A nanobody against a bacterial RelE/StbE toxin

The target, a RelE/StbE replicon stabilization toxin: MFDFQIAETKNFQKIKQSIDKNVYDKIVNIVYPQLRSNPYFGTNIKKLKGKFEGYYRYRVGNYRLFYLIEDEKVLIVVTDFRHRQNAYG

The starting nanobody: QVQLVESGGGLVRPGGSLRLSCAASGSIFIFLDLGWYRQAPGKQRELVARIMVLERIEYADSVKGRFTISRDNAKNAVYLQMNSLKPEDTAVYYCNAGHILDGRYEYWGQGTQVTVSS

In silico complex, binder last:
């Protein structure tokens, strides 16, 4: 079994200071383990198209966690976290 | 590892428009925050516009409403549409890229001259 590593961008590091602790706990304890196991497919995972081509998002309740996958490094790059009303737009 | 090449500069009259393009080489474009800076003679280089990943955009106050930055991840390109140009916009415009994980990896183009004159 081979797990991906998680890296968080400077942008995400700033955003997480304002994320509710309960939501961030879900990200670290539930979302990240699922992404490490399979960042490509899952019930809450969607590969984005159009202007966000190349990105993935994970649905966390009313929020969306955005990430990129660097296959060669087996690395998930977490970039942004947005409320669904503002996520794409 | 990333090379940036600007194009589209030139001489225009006040009120005119130019579109700057920046072509990026390399396979890591989608991991880059991109921007345009400018430097007039005798002045410090200043931010004009920045487009980060997921299209987070920032403009200098002096260009808001006149300039539009955009990026095309499929073409590895970033653009600056400049409308309602003023003589104060005269400068060398530089494309800039910064890696989203490691700020020490910063890349600059050689610049393209924009001159706004009667």
């Amino acid at each position: 079994m081979f797990d991906f590593q998680i890296a968080e961008t400077k942008n995400f590091q700033k955003i997480k200071q304002s994320i509710d602790k309960n939501v961030y706990d879900k990200i670290v304890n539930i979302v990240y383990p699922q992404l490490r196991s399979n960042p490509y497919f899952g019930t809450n995972i969607k590969k984005l198209k159009g202007k966000f081509e190349g990105y993935y998002r994970y649905r966390v309740g009313n929020y969306r966690l955005f990430y990129l996958i660097e296959d060669e490094k087996v690395l998930i790059v977490v970039t942004d976290f947005r409320h669904r009303q503002n996520a794409y737009g | 590892q990333v090379q940036l090449v600007e194009s589209g500069g030139g001489l225009v009259r006040p009120g005119g428009s130019l579109r700057l393009s920046c072509a990026a080489s390399g396979s890591i474009f989608i991991f880059l925050d991109l921007g345009w800076y400018r430097q007039a003679p005798g002045k410090q280089r200043e931010l004009v516009a920045r487009i980060m990943v997921l299209e987070r955009i920032e403009y200098a106050d002096s260009v808001k409403g006149r300039f539009t930055i955009s990026r095309d991840n499929a073409k590895n390109a970033v653009y600056l549409q400049m409308n309602s140009l003023k003589p104060e916009d005269t400068a060398v415009y530089y494309c800039n890229a910064g890696h989203i994980l490691d700020g020490r990896y910063e890349y600059w183009g050689q610049g393209t001259q924009v001159t706004v004159s009667s």

Numbering runs sequentially along each chain. The site lies across the target's strands and neighboring loops. The binder's CDR1 rests near target Leu68, its CDR2 meets the aromatic patch of target Phe52, Tyr55 and Phe66, and its CDR3 covers target Ala7, Thr9 and Val77.

Every structure and every verdict on binding here is computed, not measured. Each step mutates the incumbent, our best design so far, at several positions at once, so explanations are inferences.

Step 1. We begin with p.Val53Ser + p.Leu54Met + p.Arg56Ile. Val53 touches target Tyr55 and Thr79, Leu54 lies on the aromatic patch, and Arg56 pairs with target Asp80 close to the like-charged Arg82. Checked in silico, this looks like an upgrade, and it becomes the incumbent. Ser53 keeps Thr79, Met54 adds packing on Arg82 and a backbone hydrogen bond to Tyr55, and Ile56 meets target Asn11. A flexible methionine and relief from repulsion may outweigh the lost salt bridge.

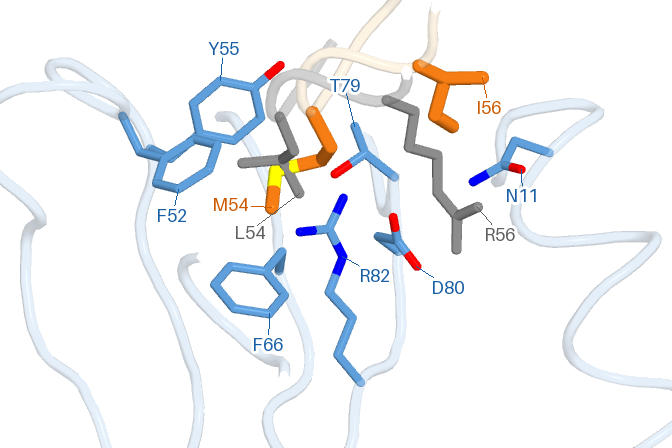
Mutations p.Leu54Met + p.Arg56Ile near target Asn11, Tyr55 and Arg82, with old side chains gray, new ones orange and target residues blue. Here and below, any dashes link polar atoms that lie close in one sampled model; only those that persist from model to model count as bonds in the text.

Step 2. Next is p.Ile30Trp + p.Glu55Trp + p.Ile100Leu. Ile30 packs against target Gly54, Tyr55 and Leu68, Glu55 against target Lys51, and Ile100 against target Thr9 and Val77. The short version: likely much worse binding. No reliable pose emerges, so there are no contacts to read, though two tryptophans may be too bulky.

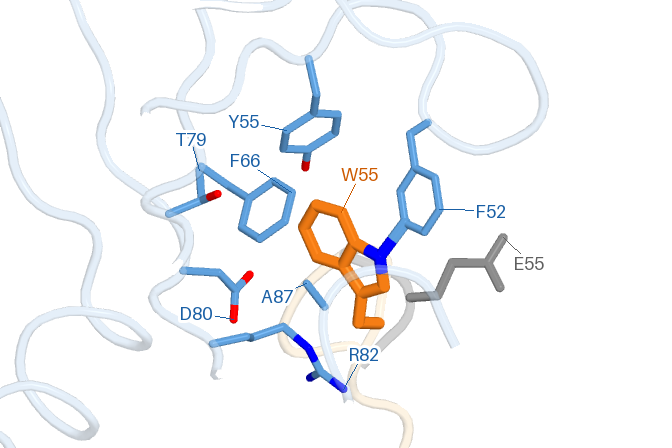
Mutation p.Glu55Trp near target Phe52, Phe66 and Arg82.

Step 3. Now consider p.Ile30Leu + p.Ile100Leu + p.Leu101Gly. Both isoleucines sit as before, and Leu101 covers target Ala7, Thr9 and Val77. With these in place, the target is predicted to be engaged far worse than by the incumbent. The model cannot place the binder with confidence. Glycine plausibly strips away a hydrophobic anchor.

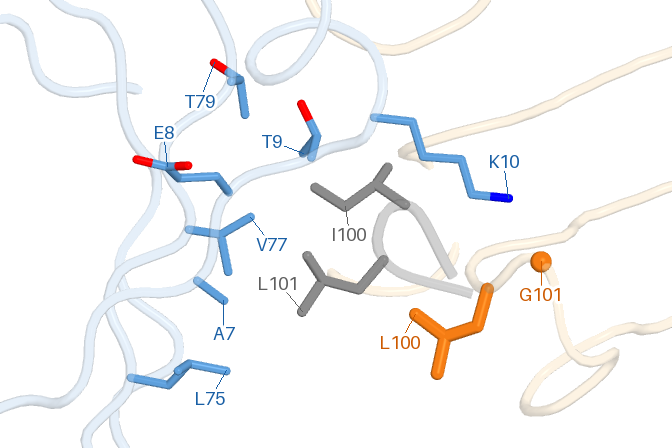
Mutations p.Ile100Leu + p.Leu101Gly, overlaid on the incumbent's pose, near target Ala7, Thr9 and Val77.

Step 4. In p.Phe31Tyr + p.Ser53Leu + p.Ile100Ser, the outgoing Phe31 rests on target Leu68, Ile69 and Glu70, Ser53 on target Thr79, and Ile100 on target Thr9 and Val77. The result is predicted to be a much looser binder than the incumbent. Its pose is uncertain; crowding at 53 or lost nonpolar surface at 100 could be responsible.

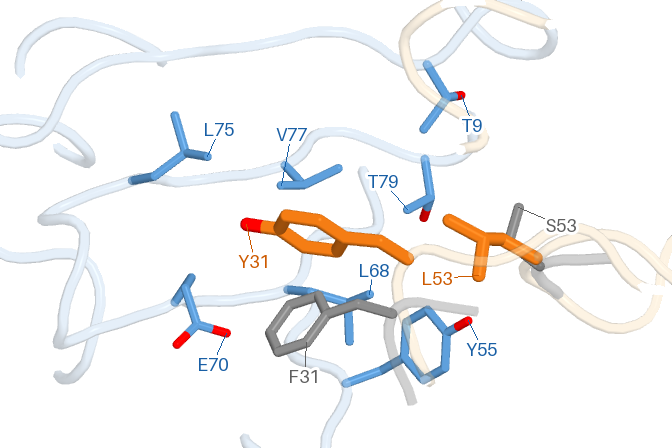
Mutations p.Phe31Tyr + p.Ser53Leu near target Leu68, Glu70 and Thr79.

Step 5. We turn to p.Ile30Arg + p.Met52Lys + p.Ser53Gly + p.Glu55Leu. Ile30 touches target Gly54, Tyr55 and Leu68, Met52 has no steady partner, Ser53 touches target Thr79, and Glu55 target Lys51. In simulations, this variant is predicted to bind far more favorably, and it becomes the incumbent. Arg30 keeps Gly54 and Leu68, Lys52 reaches target Asn11, Gly53 grazes the surface, and Leu55 packs on target Phe52, Arg82 and Tyr88. Binder Met54 shifts a backbone hydrogen bond from Arg82 to target Asp80, while framework Asp72 and Asn73 engage target Lys51. Leucine probably suits the aromatics, and glycine may let the loop settle, but no mutation is isolated.

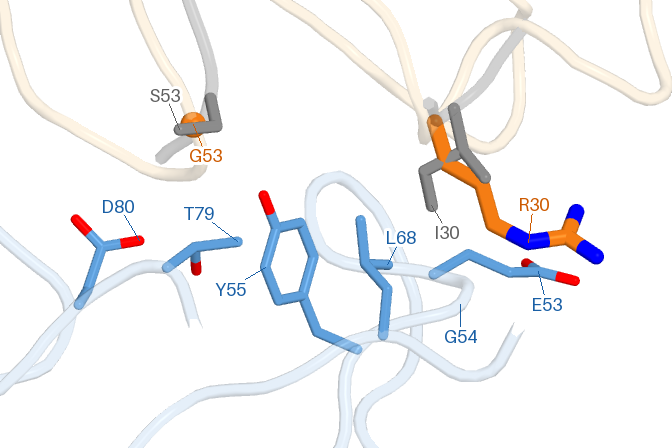
Mutations p.Ile30Arg + p.Ser53Gly near target Gly54, Tyr55, Leu68 and Asp80.

Step 6. Here is p.Phe31Tyr + p.Lys52Thr + p.Leu55Phe + p.His99Arg. Phe31 lies on target Leu68 through Glu70, Lys52 on target Asn11, and Leu55 on target Phe52, Arg82 and Tyr88; His99 brushes Glu70. Checked in silico, it looks like a large downgrade. Tyr31 hydrogen-bonds to the target Ile69 backbone, Thr52 keeps Asn11, and Arg99 skims target Thr9. But Phe55 finds no steady partner and binder Met54 loses its Asp80 bond, suggesting a disturbed CDR2.

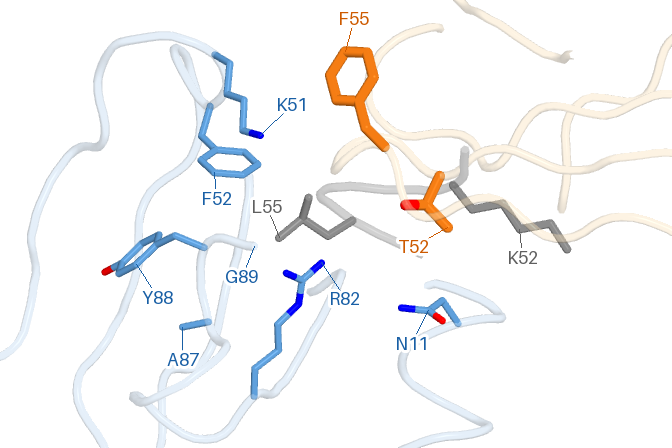
Mutations p.Leu55Phe + p.Lys52Thr near target Asn11, Phe52 and Tyr88.

Step 7. Take p.Met54Ile + p.Leu55Val + p.Ile56Arg. Met54 lies on the aromatic patch, its backbone bonded to target Tyr55 and Asp80; Leu55 reaches target Tyr88, and Ile56 target Asn11. The short prediction: much worse binding. Ile54 keeps the patch but neither bond, and Val55 loses Tyr88, although Arg56 hydrogen-bonds to Asn11. Branching beside the backbone may distort this loop.

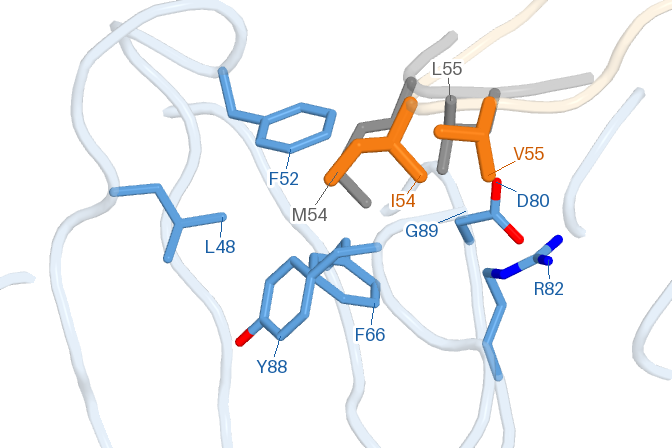
Mutations p.Met54Ile + p.Leu55Val near target Phe52, Phe66 and Asp80.

Step 8. The mutations are p.Gly53Leu + p.Ile56Val + p.Ile100Val. Gly53 grazes target Tyr55 and Asp80, Ile56 touches target Asn11, and Ile100 now touches target Thr9 and Thr79. With these in place, modelled engagement is far worse than the incumbent's. The pose shifts: Leu53 and Val56 make only glancing contact, and binder Arg30 loses its packing, although Val100 gains a backbone bond to target Lys10. Perhaps position 53 has no room for leucine.

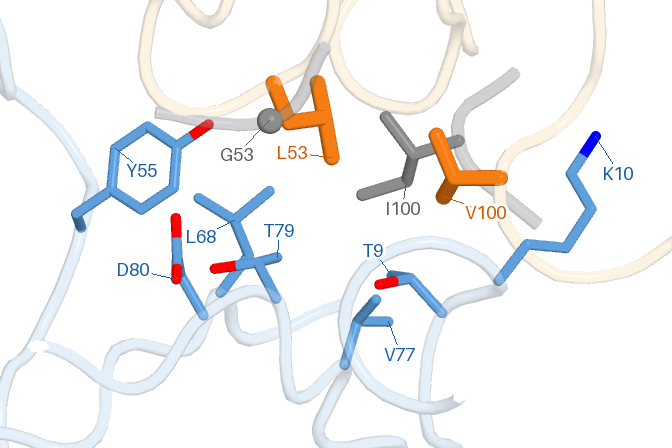
Mutations p.Ile100Val + p.Gly53Leu near target Thr9, Lys10 and Tyr55.

Step 9. Next comes p.Gly53Ser + p.Leu55Ile + p.Leu101Ile. Gly53 sits lightly by target Tyr55, Leu55 on target Phe52, Arg82 and Tyr88, and Leu101 on target Ala7, Thr9 and Val77. We get a binder predicted to be much looser. Ser53 hydrogen-bonds to target Asn11, but Ile55 keeps only Arg82, Ile101 loses Ala7, and binder Met54 loses both backbone bonds. Shape seems to matter even between isomers.

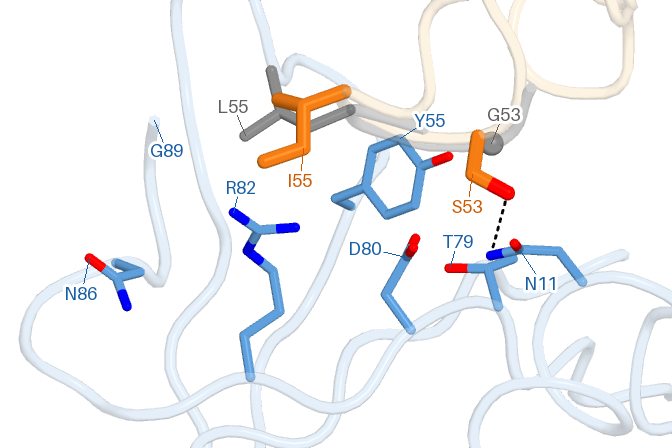
Mutations p.Leu55Ile + p.Gly53Ser near target Asn11, Asp80 and Arg82.

Step 10. Consider p.Arg30Lys + p.Phe31Tyr + p.Leu55Phe + p.Leu101Lys. Arg30 and Phe31 share target Leu68, while both leucines sit as before. Simulations of the complex predict that this variant binds far less favorably. Lys30 and Tyr31 preserve their packing and Phe55 packs broadly this time, yet binder Met54 again loses backbone bonding. Lys101 leaves its nonpolar site for a salt bridge with target Glu70, near the like-charged target Lys73, probably a poor exchange.

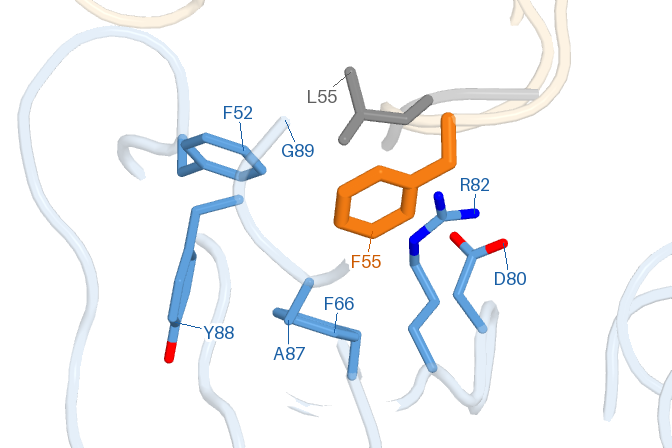
Mutation p.Leu55Phe near target Phe52, Phe66, Arg82 and Ala87.

Step 11. Now we have p.Phe31Met + p.Leu55Ile + p.Ile100Val + p.Leu101Phe. Phe31 covers target Leu68 through Glu70, Leu55 target Phe52, Arg82 and Tyr88, and the CDR3 pair share target Thr9. Checked in silico, this looks like a major downgrade. Val100 and Phe101 remain well engaged, but Met31 leaves Leu68, Ile55 retains only Arg82, and CDR2 releases target Asn11. Those losses probably dominate.

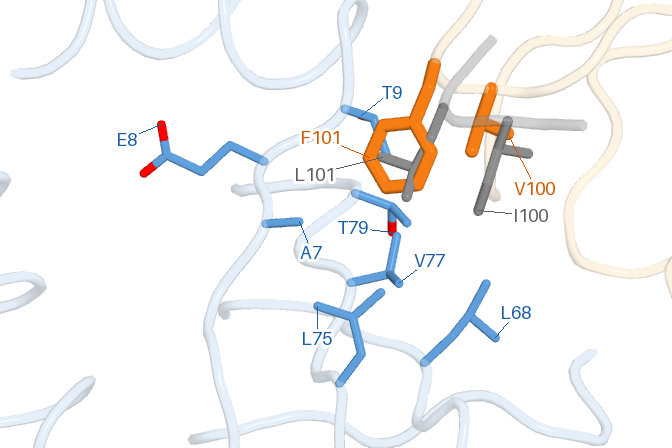
Mutations p.Leu101Phe + p.Ile100Val near target Ala7, Glu8, Thr9 and Val77.

Step 12. In p.Gly98Glu + p.Ile100Val + p.Gly103Ser, neither glycine has a steady partner, and Ile100 touches target Thr9 and Thr79. The short version: likely better binding, and a new incumbent. Glu98 and Ser103 stay off the target, and Val100 keeps Thr9. Binder Asp33 gains a hydrogen bond to target Asn11, and binder Ile56 moves from Asn11 to target Ile15. The contacts explain little; replacing glycines may stiffen CDR3.

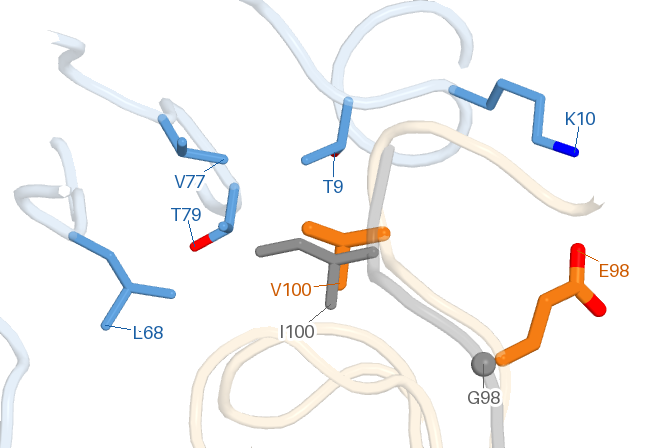
Mutations p.Ile100Val + p.Gly98Glu near target Thr9, Val77 and Thr79.

Step 13. We move to p.Asp33Gly + p.Leu101Tyr + p.Ser103Pro. Asp33 bonds to target Asn11, Leu101 covers target Ala7, Thr9 and Val77, and Ser103 has no steady partner. With these in place, the target is predicted to be engaged far worse. Tyr101 trades Ala7 and Thr9 for hydrogen bonds to target Glu70 and Lys73. Gly33 and Pro103 make no lasting contact, and binder Lys52 also releases Asn11. The new polar bonds apparently cannot compensate.

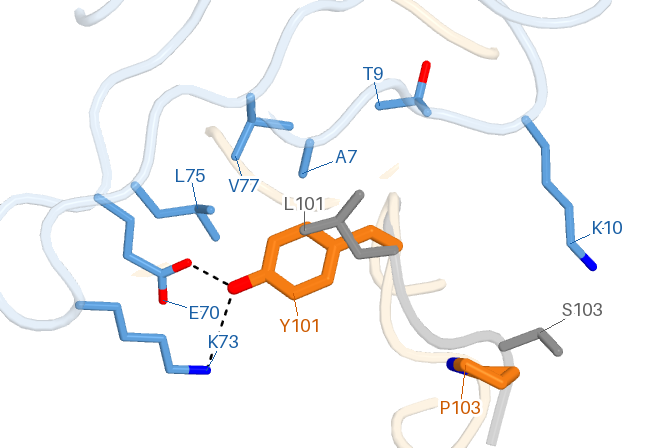
Mutations p.Leu101Tyr + p.Ser103Pro near target Glu70, Lys73 and Val77.

Step 14. Take p.Phe31Leu + p.Lys52Arg + p.Leu55Ile. Phe31 rests on target Leu68 through Glu70, Lys52 hydrogen-bonds to target Asn11 near Lys14, and Leu55 has its usual packing plus a backbone bond to target Asp80. This binder is computed to be much looser than the incumbent. Leu31 swaps Ile69 for target Val77, Arg52 sits near the like-charged target Lys10, and Ile55 again holds only Arg82. Binder Asp33 loses Asn11 too, so polar and nonpolar losses probably combine.

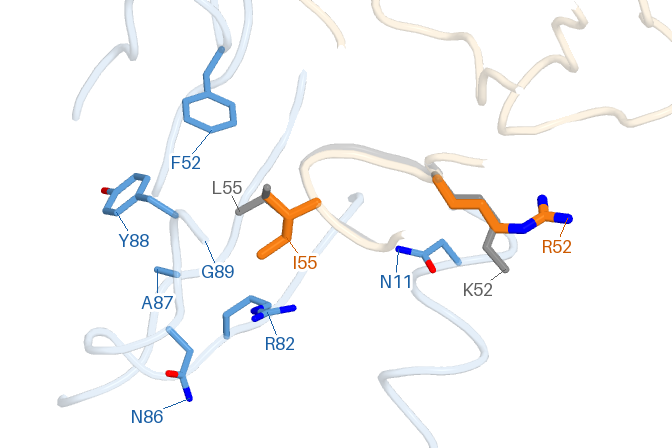
Mutations p.Leu55Ile + p.Lys52Arg near target Asn11, Phe52 and Arg82.

Step 15. Here is p.Arg30Tyr + p.Phe31Lys + p.Met54Leu. Arg30 touches target Gly54 and Leu68, Phe31 target Leu68 through Glu70, and Met54 the aromatic patch. In simulations, the variant is predicted to bind less favorably than the incumbent. Tyr30 adds packing and a backbone bond to target Tyr55, while Leu54 keeps the patch but loses its own Tyr55 bond. Lys31 loses Ile69, and both hydrogen bonds to target Asn11 disappear, which may tip the balance.

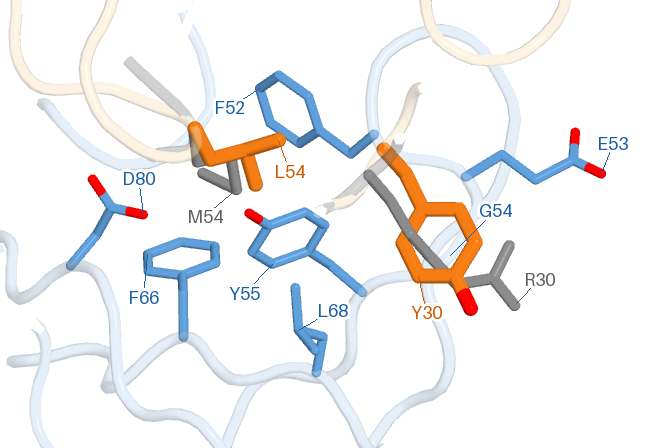
Mutations p.Met54Leu + p.Arg30Tyr near target Phe52, Tyr55 and Leu68.

Step 16. Consider p.Phe31Asp + p.Leu55Val + p.Leu101Glu. The outgoing residues pack around target Leu68, Phe52 and Val77, respectively. Checked in silico, it looks like a severe downgrade, with no dependable pose. Two acids replace hydrophobic side chains near target Glu70, so lost packing and repulsion are both plausible.

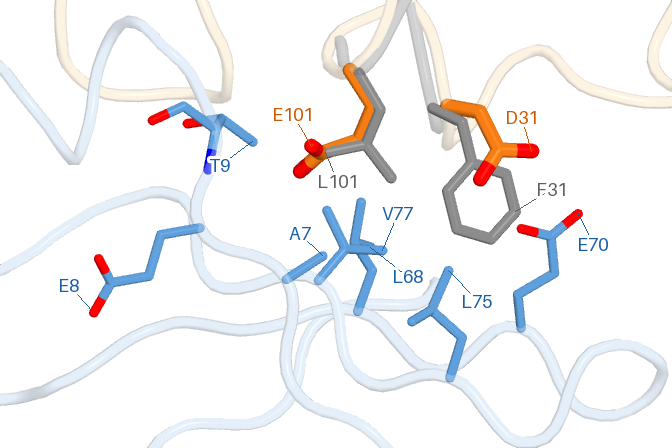
Mutations p.Phe31Asp + p.Leu101Glu, overlaid on the incumbent's pose, near target Leu68, Glu70 and Val77.

Step 17. Next is p.Arg30Ile + p.Gly53Trp + p.Val100Ser. Arg30 touches target Gly54 and Leu68, Gly53 skims target Tyr55, Thr79 and Asp80, and Val100 touches target Thr9. In short: likely far worse binding. The model settles on no trustworthy arrangement. Tryptophan may not fit where glycine sits, and serine offers less packing.

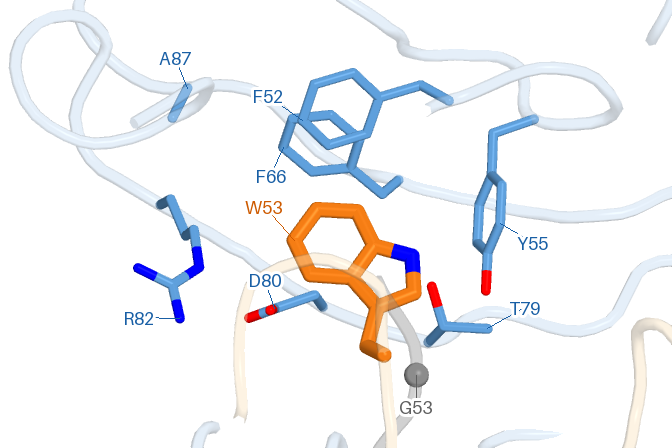
Mutation p.Gly53Trp near target Tyr55, Thr79 and Asp80.

Step 18. We come to p.Arg30Lys + p.Phe31Leu + p.Leu55Met. Arg30 touches target Gly54 and Leu68, Phe31 target Leu68 through Glu70, and Leu55 target Phe52, Arg82, Tyr88 and Asp80. With these in place, predicted engagement is worse than the incumbent's. Lys30 loses Gly54, Leu31 loses Ile69, and Met55 keeps the aromatics but drops Arg82 and Asp80. Binder Lys52 also loses its Asn11 bond. Small losses seem to accumulate.

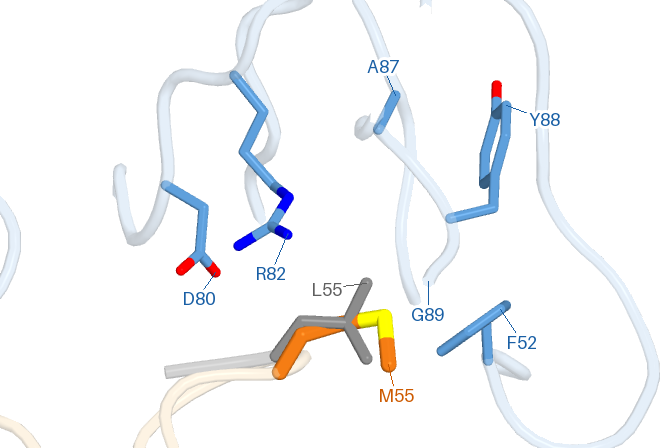
Mutation p.Leu55Met near target Phe52, Arg82 and Tyr88.

The best design comes from step 12 and carries the mutations of steps 1, 5 and 12. It is predicted to bind far better than the starting nanobody, with a confidently modelled interface.

Its sequence: QVQLVESGGGLVRPGGSLRLSCAASGSIFRFLDLGWYRQAPGKQRELVARIKGMLIIEYADSVKGRFTISRDNAKNAVYLQMNSLKPEDTAVYYCNAEHVLDSRYEYWGQGTQVTVSS

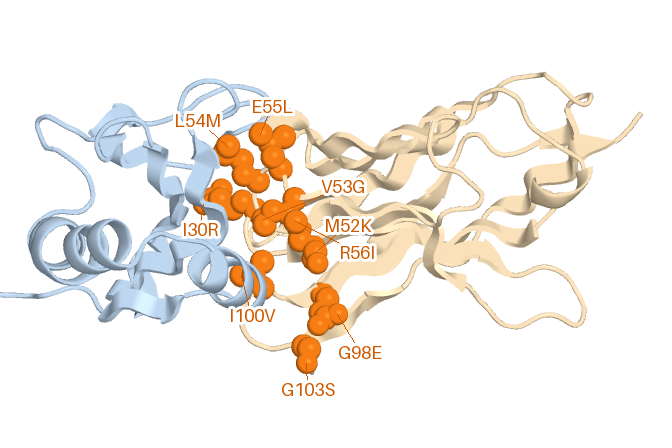
The final complex, with the target pale blue, the binder pale orange and side chains that differ from the start as orange spheres.

So what does this target want? The predictions favor a hydrophobic CDR2 tip: binder Met54 on target Phe52, Tyr55 and Phe66, and binder Leu55 on target Phe52, Arg82 and Tyr88, with backbone bonds to target Tyr55 and Asp80. A glycine precedes them, and Ile56 follows against target Ile15.

On the strands, they favor binder Arg30 and Phe31 around target Leu68, and nonpolar Val100 and Leu101 over target Thr9, with the leucine also reaching Ala7 and Val77. Binder Asp33 and Lys52 supply hydrogen bonds to target Asn11, and framework residues 72 to 74 hold the target loop around Lys51.

The predictions disfavor designs with bulk at binder position 53, isoleucine, valine or aromatics at 55, charge at 31 or 101, or serine at 100. Since every mutation comes with others, these are tendencies, and they remain to be tested by experiment.